The target is a bacterial bifunctional deaminase-reductase C-terminal domain-containing protein from Bacillota.

Target sequence: MRNQRKIVLFIAQSLDGYIATKEDSLDWLFKVEGEGDNGYSEFLETIDTILLGKRTYDWIMKHEKGLFPYQNKGCYVFSRSTIGDKDHVTFVNEDIVHFTTSLKNEDGKNIWIVGGGDLLHTFLKEKLVDELILTVAPTIIGDGIPLFKAGHYQLDLSLKGARSFNQFIELHYTVKK

Starting binder sequence: MEDEDEDEDEEGESRQIRNFRRMVRRAAAEGDEEKLRELYDFFLFYGQFSPEAFEIAREILELL

A model of the two together, with the target as the first chain:
């Protein structure tokens, strides 16, 4: 009808652009003083669907105790090996660009690309992300898992908004087409 | 600052982790299951990267 659903990247990073240490640690993030949820609940109200990579899904299944997260959301897991049915997720073993484009043409709220890092990189490189909501922690960690991996791609952004949550800055950008 | 919370945190929790747990206990006391499930989702995901976040997710699960 009106507008396509948006693919939204909602994530925290260090000031110098990392989402975790090389040891996959977020201790630096959770040591930052603050209160509230940095807009998490507000963001969740804008989405009805999440996209996961297989590694993140596998970690969740290993550690959940009979309560799969995001039960009120549609959940798609990108996997090149589609084995078995699961009541809580749909496995996607098809071209990411084609599937994502088709999903954006359905009726619904926005779609959250949750991660992990390889899936995020693919979405950025293929220009599938429509909006970025980045929470910047007041920490320089010097090295780690970059949110924006090196590559030969360029995304131009328009500023939609910025706000603070305690010592964090939230940056909200739209991706220019 | 004369805050007992800080004096009791020798090697244990950061102030932020205690604030997170307070948030969880408030939601539980109010019977706000929707908020508890949102917090569970958040901390379970970040449990990949933080043992403290994982412990909070487990605590929420016991309250549900």
């Amino acid at each position: 009808m009106r507008n396509q659903r948006k693919i939204v990247l909602f994530i925290a990073q260090s000031l110098d652009g990392y989402i975790a240490t090389k040891e996959d640690s977020l201790d630096w993030l959770f040591k930052v003083e603050g209160e509230g949820d940095n807009g998490y609940s507000e963001f969740l109200e804008t989405i009805d669907t999440i996209l996961l990579g297989k590694r993140t899904y596998d970690w969740i299944m290993k550690h959940e105790k009979g309560l799969f997260p995001y039960q009120n959301k549609g959940c798609y897991v990108f996997s090149r090996s589609t084995i078995g049915d699961k009541d809580h997720v749909t496995f996607v073993n098809e071209d990411i660009v084609h599937f994502t484009t088709s999903l954006k043409n359905e009726d619904g709220k926005n779609i959250w690309i949750v991660g992990g890092g390889d899936l995020l990189h693919t979405f950025l490189k293929e220009k599938l992300v429509d909006e970025l909501i980045l929470t910047v922690a007041p920490t320089i960690i010097g090295d780690g898992i970059p949110l924006f991996k090196a590559g030969h791609y360029q995304l131009d952004l328009s500023l939609k908004g910025a706000r603070s949550f305690n010592q964090f800055i939230e940056l909200h950008y739209t991706v220019k087409k | 600052m004369e805050d007992e919370d800080e004096d009791e945190d020798e090697e244990g929790e950061s102030r932020q982790i205690r604030n997170f747990r307070r948030m969880v206990r408030r939601a539980a006391a109010e019977g706000d299951e929707e908020k508890l499930r949102e917090l569970y989702d958040f901390f379970l995901f970040y449990g990949q990267f933080s043992p403290e976040a994982f412990e909070i997710a487990r605590e929420i699960l016991e309250l549900l």

Every structure and binding outcome here is computed rather than measured.

## Candidate 1

Q: What happens to binding if the starting binder takes methionine in place of Leu44?

A: It is predicted to improve, making this the incumbent, the best design so far. In helix 2, Leu44 rests against the target's Trp59 and Pro69. Methionine keeps both and also reaches His63 and Glu64, probably because its unbranched chain is longer and more flexible.

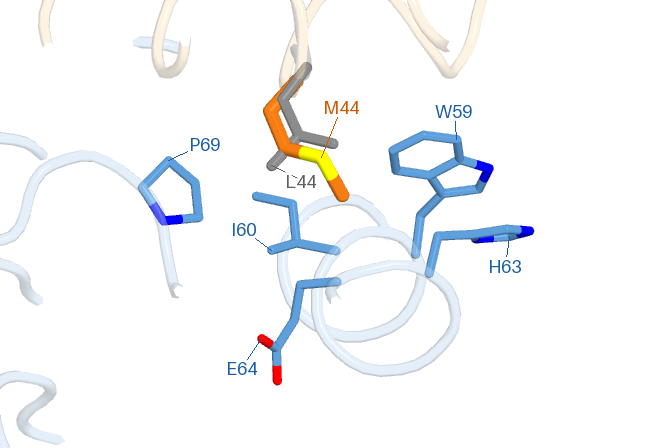
Methionine (orange) in place of Leu44 (gray), with target residues including Trp59, His63, Glu64 and Pro69 in blue. Throughout, dashed lines are the polar contacts of just the one model drawn; the text goes by what most predictions agree on, which may be fewer bonds.

## Candidate 2

Q: Would arginine in place of Glu38 and leucine in place of Phe49 make the design bind any differently from the incumbent?

A: Yes, far more weakly in the prediction, so both are dropped. In the incumbent's helix 2, Glu38 hydrogen-bonds to target Ser41 and touches target Leu44, while Phe49 lies against the target's Asp24 and Leu26. The candidate cannot be placed reliably on the target. The charge reversal, the lost ring or both could be responsible.

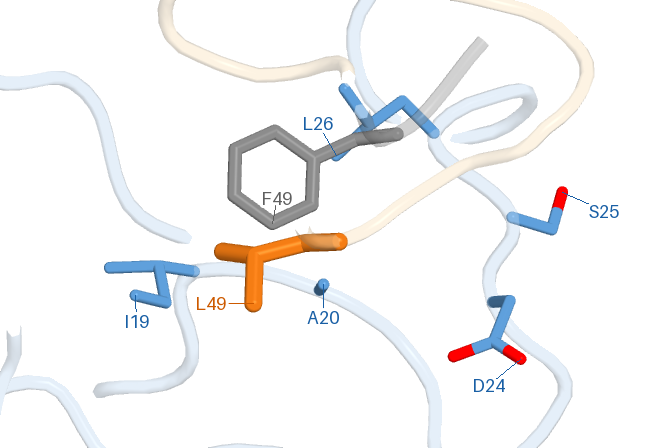
Leucine in place of Phe49, near the target's Asp24, Ser25 and Leu26.

## Candidate 3

Q: What is the net effect on binding of alanine in place of Phe54?

A: A predicted loss, so the incumbent stays. From helix 3, Phe54 contacts the target's Trp59 and His63, whereas alanine keeps only Trp59. A methyl group seems too small to cover this patch, though contacts also shift elsewhere.

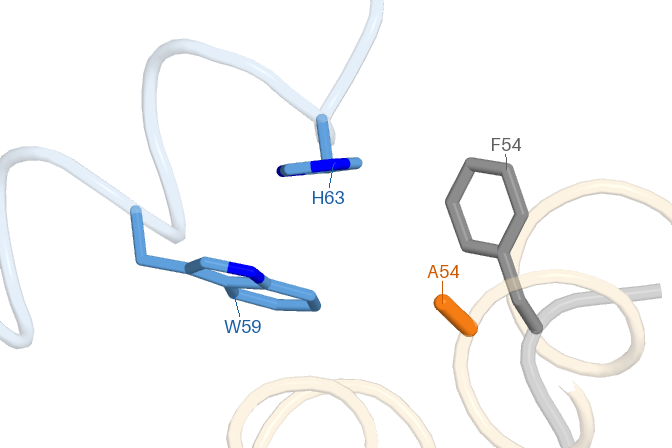
Alanine in place of Phe54, beside the target's Trp59 and His63.

## Candidate 4

Q: What happens to binding with threonine in place of Met44?

A: Modelled binding gets weaker, and methionine stays. Threonine still touches target Pro69 but gives up the target's Trp59, His63 and Glu64. Its short, branched, polar side chain probably cannot span this surface.

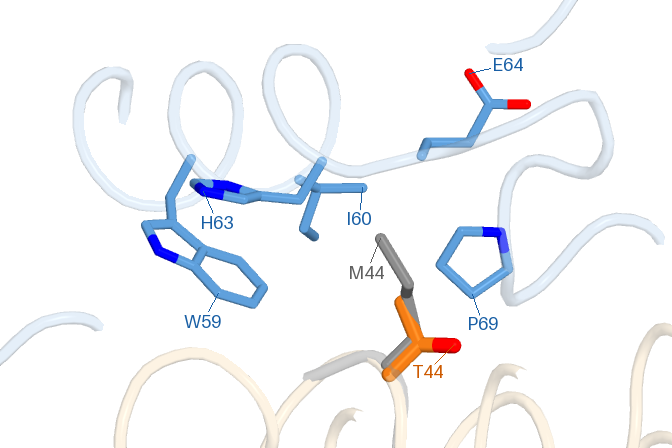
Threonine in place of Met44, with the target's Trp59, His63, Glu64 and Pro69.

## Candidate 5

Q: Would asparagine in place of Gln48 and tyrosine in place of Phe54 change binding?

A: Yes, it is predicted to be much weaker, and neither is kept. Gln48 in helix 2 and Phe54 both lean on target Trp59 in the incumbent, but no trustworthy arrangement emerges for the candidate. The shorter amide or the added hydroxyl might disturb that packing; their effects cannot be separated here.

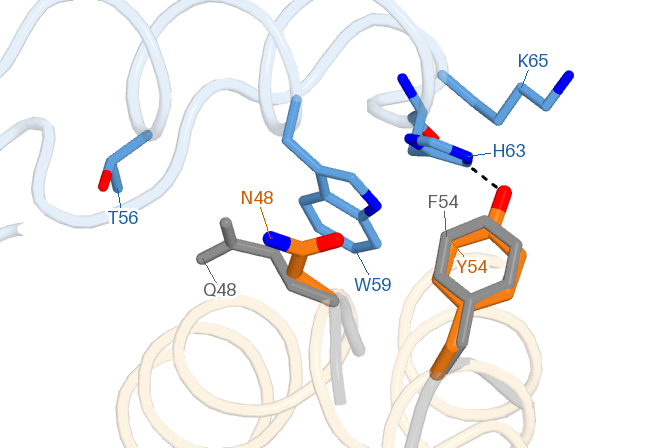
Asparagine in place of Gln48 and tyrosine in place of Phe54, near the target's Trp59 and His63.

## Candidate 6

Q: What is the net effect of giving the incumbent arginine in place of Tyr40?

A: A large loss in predicted binding, so tyrosine stays. This helix 2 residue lies against the target's Leu67 and Pro69 and hydrogen-bonds to the Leu67 backbone. The candidate's placement is too uncertain to assign contacts, but a flexible, charged chain is plausibly a poor substitute for a flat ring with a hydroxyl.

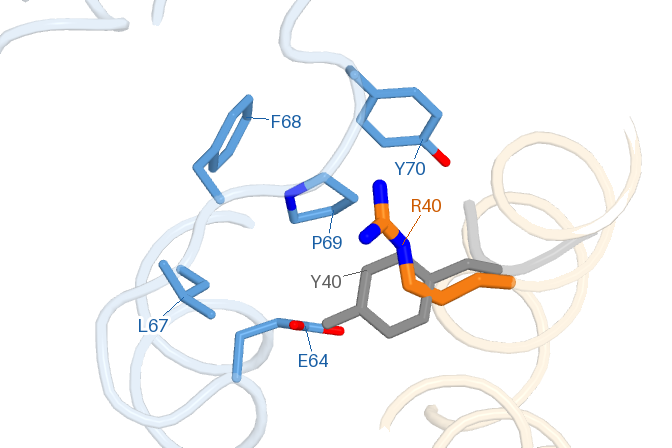
Arginine in place of binder Tyr40, near the target's Leu67, Phe68 and Pro69.

## Candidate 7

Q: What happens to binding if we go with phenylalanine in place of Tyr46?

A: It is computed to be roughly unchanged, and the incumbent stays. Either ring reaches from helix 2 to the target's Leu26 and Phe30, suggesting that the hydroxyl adds little on this hydrophobic patch.

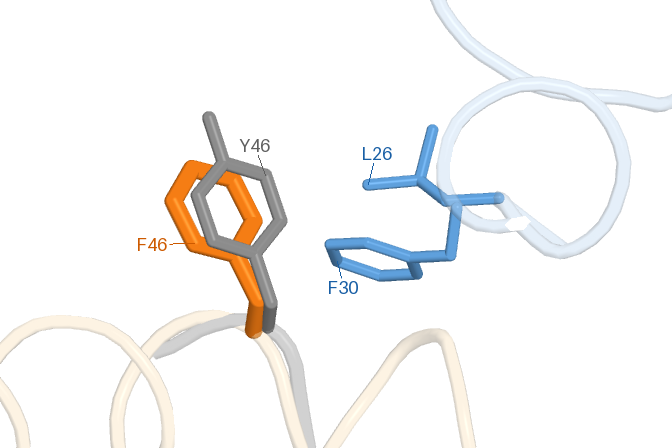
Phenylalanine in place of Tyr46, beside the target's Leu26 and Phe30.

## Candidate 8

Q: Would asparagine in place of Arg15 leave the design binding any differently?

A: No, predicted binding is essentially the same, so the mutation is not adopted. Arg15, in helix 1, forms a salt bridge with target Glu33. Asparagine loses that pairing but still touches Glu33 and hydrogen-bonds to the backbone of target Lys31, which may compensate.

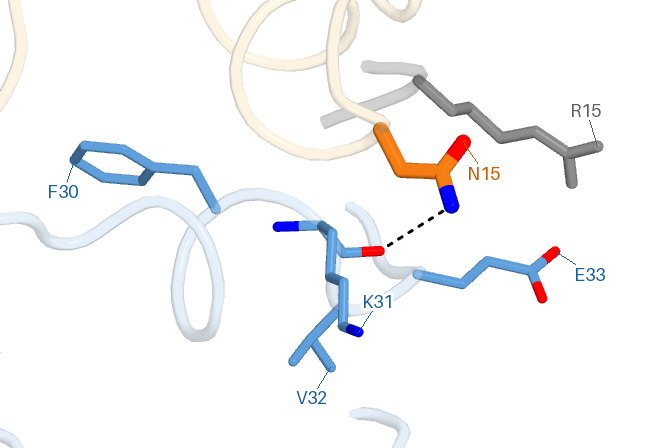
Asparagine in place of Arg15, near the target's Lys31 and Glu33.

## Candidate 9

Q: What is the net effect of prolines in place of both Ser14 and Arg15?

A: A net gain in predicted binding, giving a new incumbent. In the loop before helix 1, Ser14 hydrogen-bonds to the backbone of target Phe30 and touches target Lys31; Pro14 instead rests against Phe30. Pro15 forfeits the salt bridge but contacts the target's Lys31 and Glu33. Binder Gln16 gains a backbone hydrogen bond with Phe30 and reaches target Phe168, although some contacts elsewhere disappear. The prolines may stiffen the start of the helix in a useful shape, but neither can be credited alone.

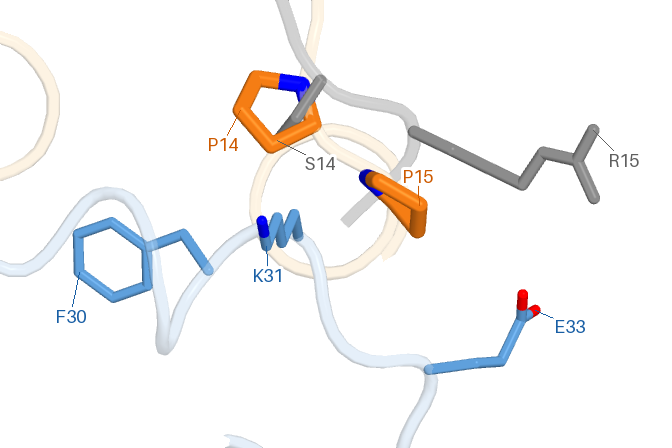
Prolines in place of Ser14 and Arg15, with the target's Phe30, Lys31 and Glu33.

## Candidate 10

Q: What happens to binding with aspartate in place of Ile17?

A: It is expected to weaken, so isoleucine stays. This helix 1 position trades packing against target Phe30 for a backbone hydrogen bond to it, while the binder's Pro14 loses its Phe30 contact and Gln16 its backbone bond there. A carboxylate probably suits the aromatic surface less well than a hydrocarbon does.

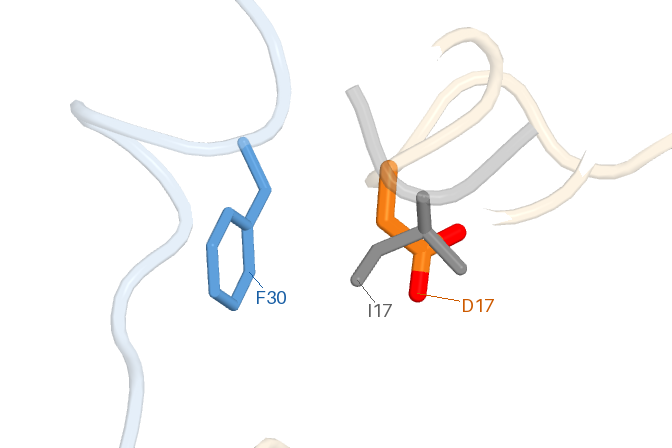
Aspartate in place of Ile17, beside target Phe30.

## Candidate 11

Q: Would glutamate in place of Gln16 make the design bind any differently?

A: Yes, more weakly as modelled, and glutamine stays. Glutamate preserves this helix 1 position's packing and backbone bond with target Phe30 but loses target Phe168. As the side chains are similar in size, the likely cause is negative charge near aromatic rings and an acidic target loop.

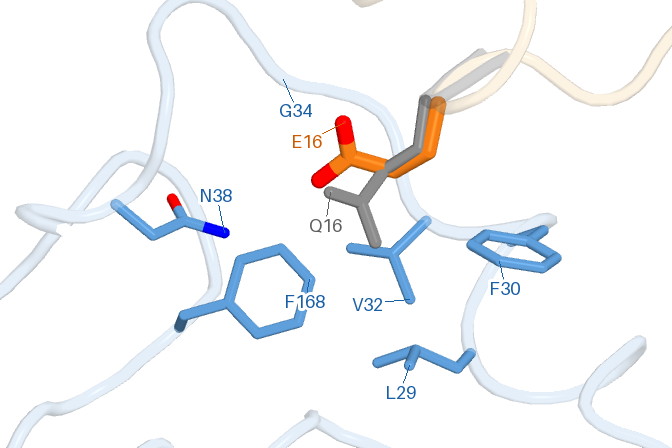
Glutamate in place of Gln16, near the target's Phe30, Asn38 and Phe168.

## Candidate 12

Q: What is the net effect on binding of tryptophan in place of Phe42?

A: A predicted gain, and the candidate becomes the incumbent. Tryptophan keeps this helix 2 position against target Tyr40 and adds a hydrogen bond to it through the binder's backbone. Binder Glu38 now also touches that tyrosine, and binder Tyr46 reaches target Leu29. The larger ring may settle the helix more favorably, despite losses such as binder Met44's contact with target His63.

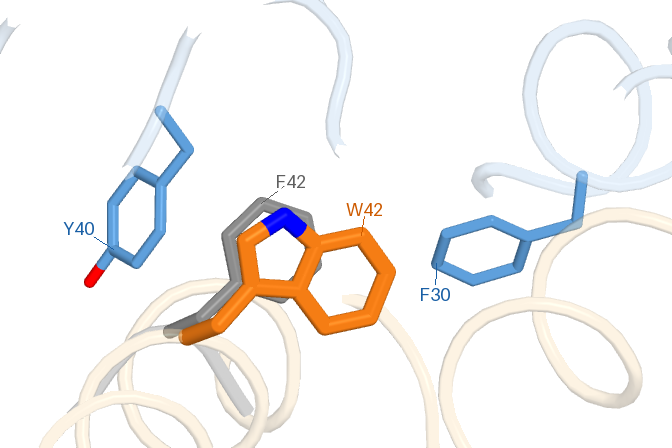
Tryptophan in place of Phe42, with the target's Phe30 and Tyr40.

## Candidate 13

Q: What happens to binding with leucine in place of Pro14 and glycine in place of Met44?

A: Predicted binding falls sharply, so both are discarded. Leucine keeps target Phe30 and adds the target's Asp27 and Lys31. Glycine loses the target's Glu64 and Pro69 and only grazes Trp59. Glycine's lack of a side chain and its tendency to loosen helices make it a suspect, consistent with the threonine result, but losing proline's rigidity may matter too.

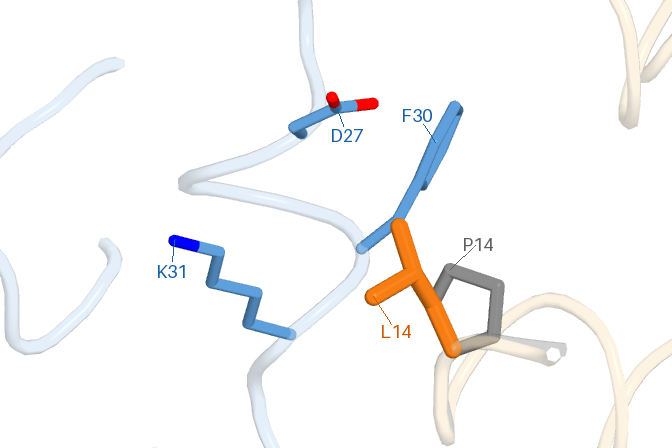
Leucine in place of Pro14, with the target's Asp27, Phe30 and Lys31.

## Candidate 14

Q: Would lysine in place of Phe20 leave the design binding any differently?

A: No, computed binding is about the same, and the incumbent stays. Either side chain reaches from helix 1 to target Asp37, and lysine forms no salt bridge there despite its opposite charge. Elsewhere, binder Arg22 gains a salt bridge with target Glu35 while binder Trp42 loses its hydrogen bond, changes that may offset each other.

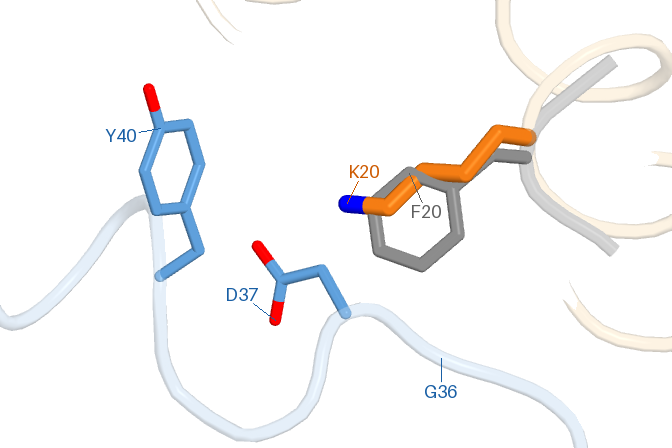
Lysine in place of Phe20, with the target's Gly36, Asp37 and Tyr40.

## Candidate 15

Q: What is the net effect of giving the incumbent leucine in place of Phe54?

A: A gain in predicted binding, and the mutation is kept. Unlike alanine, leucine holds on to both Trp59 and His63 of the target. Binder Arg58 also gains a hydrogen bond to the His63 backbone and contact with target Lys65. Leucine may be large enough to cover the patch while letting helix 3 sit closer.

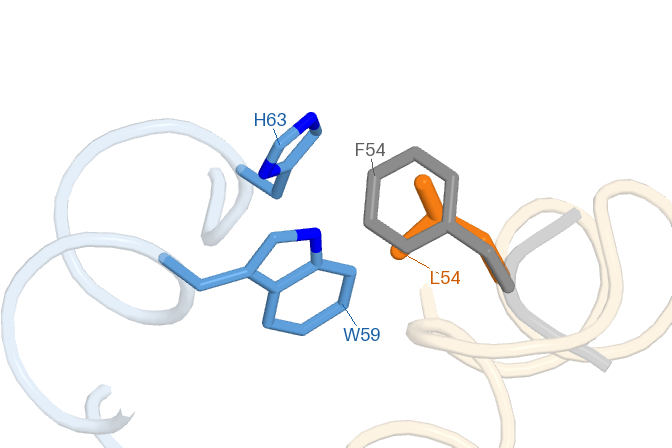
Leucine in place of Phe54, beside the target's Trp59 and His63.

## What the predictions favor

The best design is candidate 15, carrying Pro14, Pro15, Trp42, Met44 and Leu54. It is predicted to bind far better than the starting binder, with a confidently modelled interface.

Final binder sequence: MEDEDEDEDEEGEPPQIRNFRRMVRRAAAEGDEEKLRELYDWFMFYGQFSPEALEIAREILELL

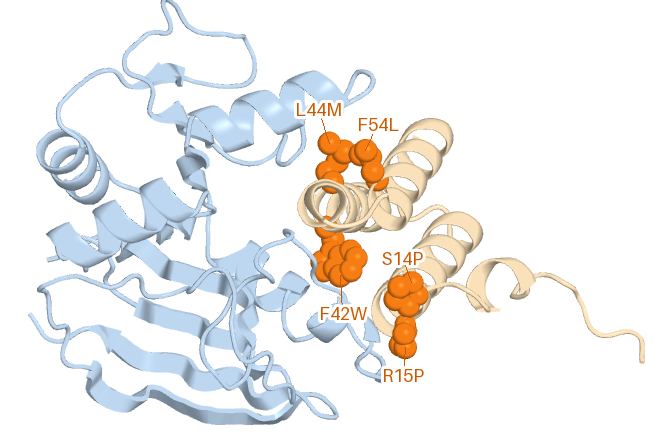
The whole final complex, with the target in pale blue, the binder in pale orange and side chains that differ from the start as orange spheres.

On binder helix 2, the predictions favor substantial hydrophobic side chains: tyrosine at 40 against the target's Leu67 and Pro69, tryptophan at 42 against target Tyr40, and methionine at 44 against the target's Glu64 and Pro69. Either tyrosine or phenylalanine serves at 46. On helix 3, position 54 does best with a medium-sized hydrophobe, leucine, against the target's Trp59 and His63.

Around target Phe30, they favor the binder's proline pair at 14 and 15, neutral glutamine at 16 and hydrophobic isoleucine at 17. Position 20 tolerates phenylalanine or lysine.

They argue against acidic residues at binder positions 16 and 17, arginine at 40, and small side chains at 44 or 54. Keeping the binder's Glu38, Gln48 and Phe49 is prudent, although the evidence for each comes only from paired mutations.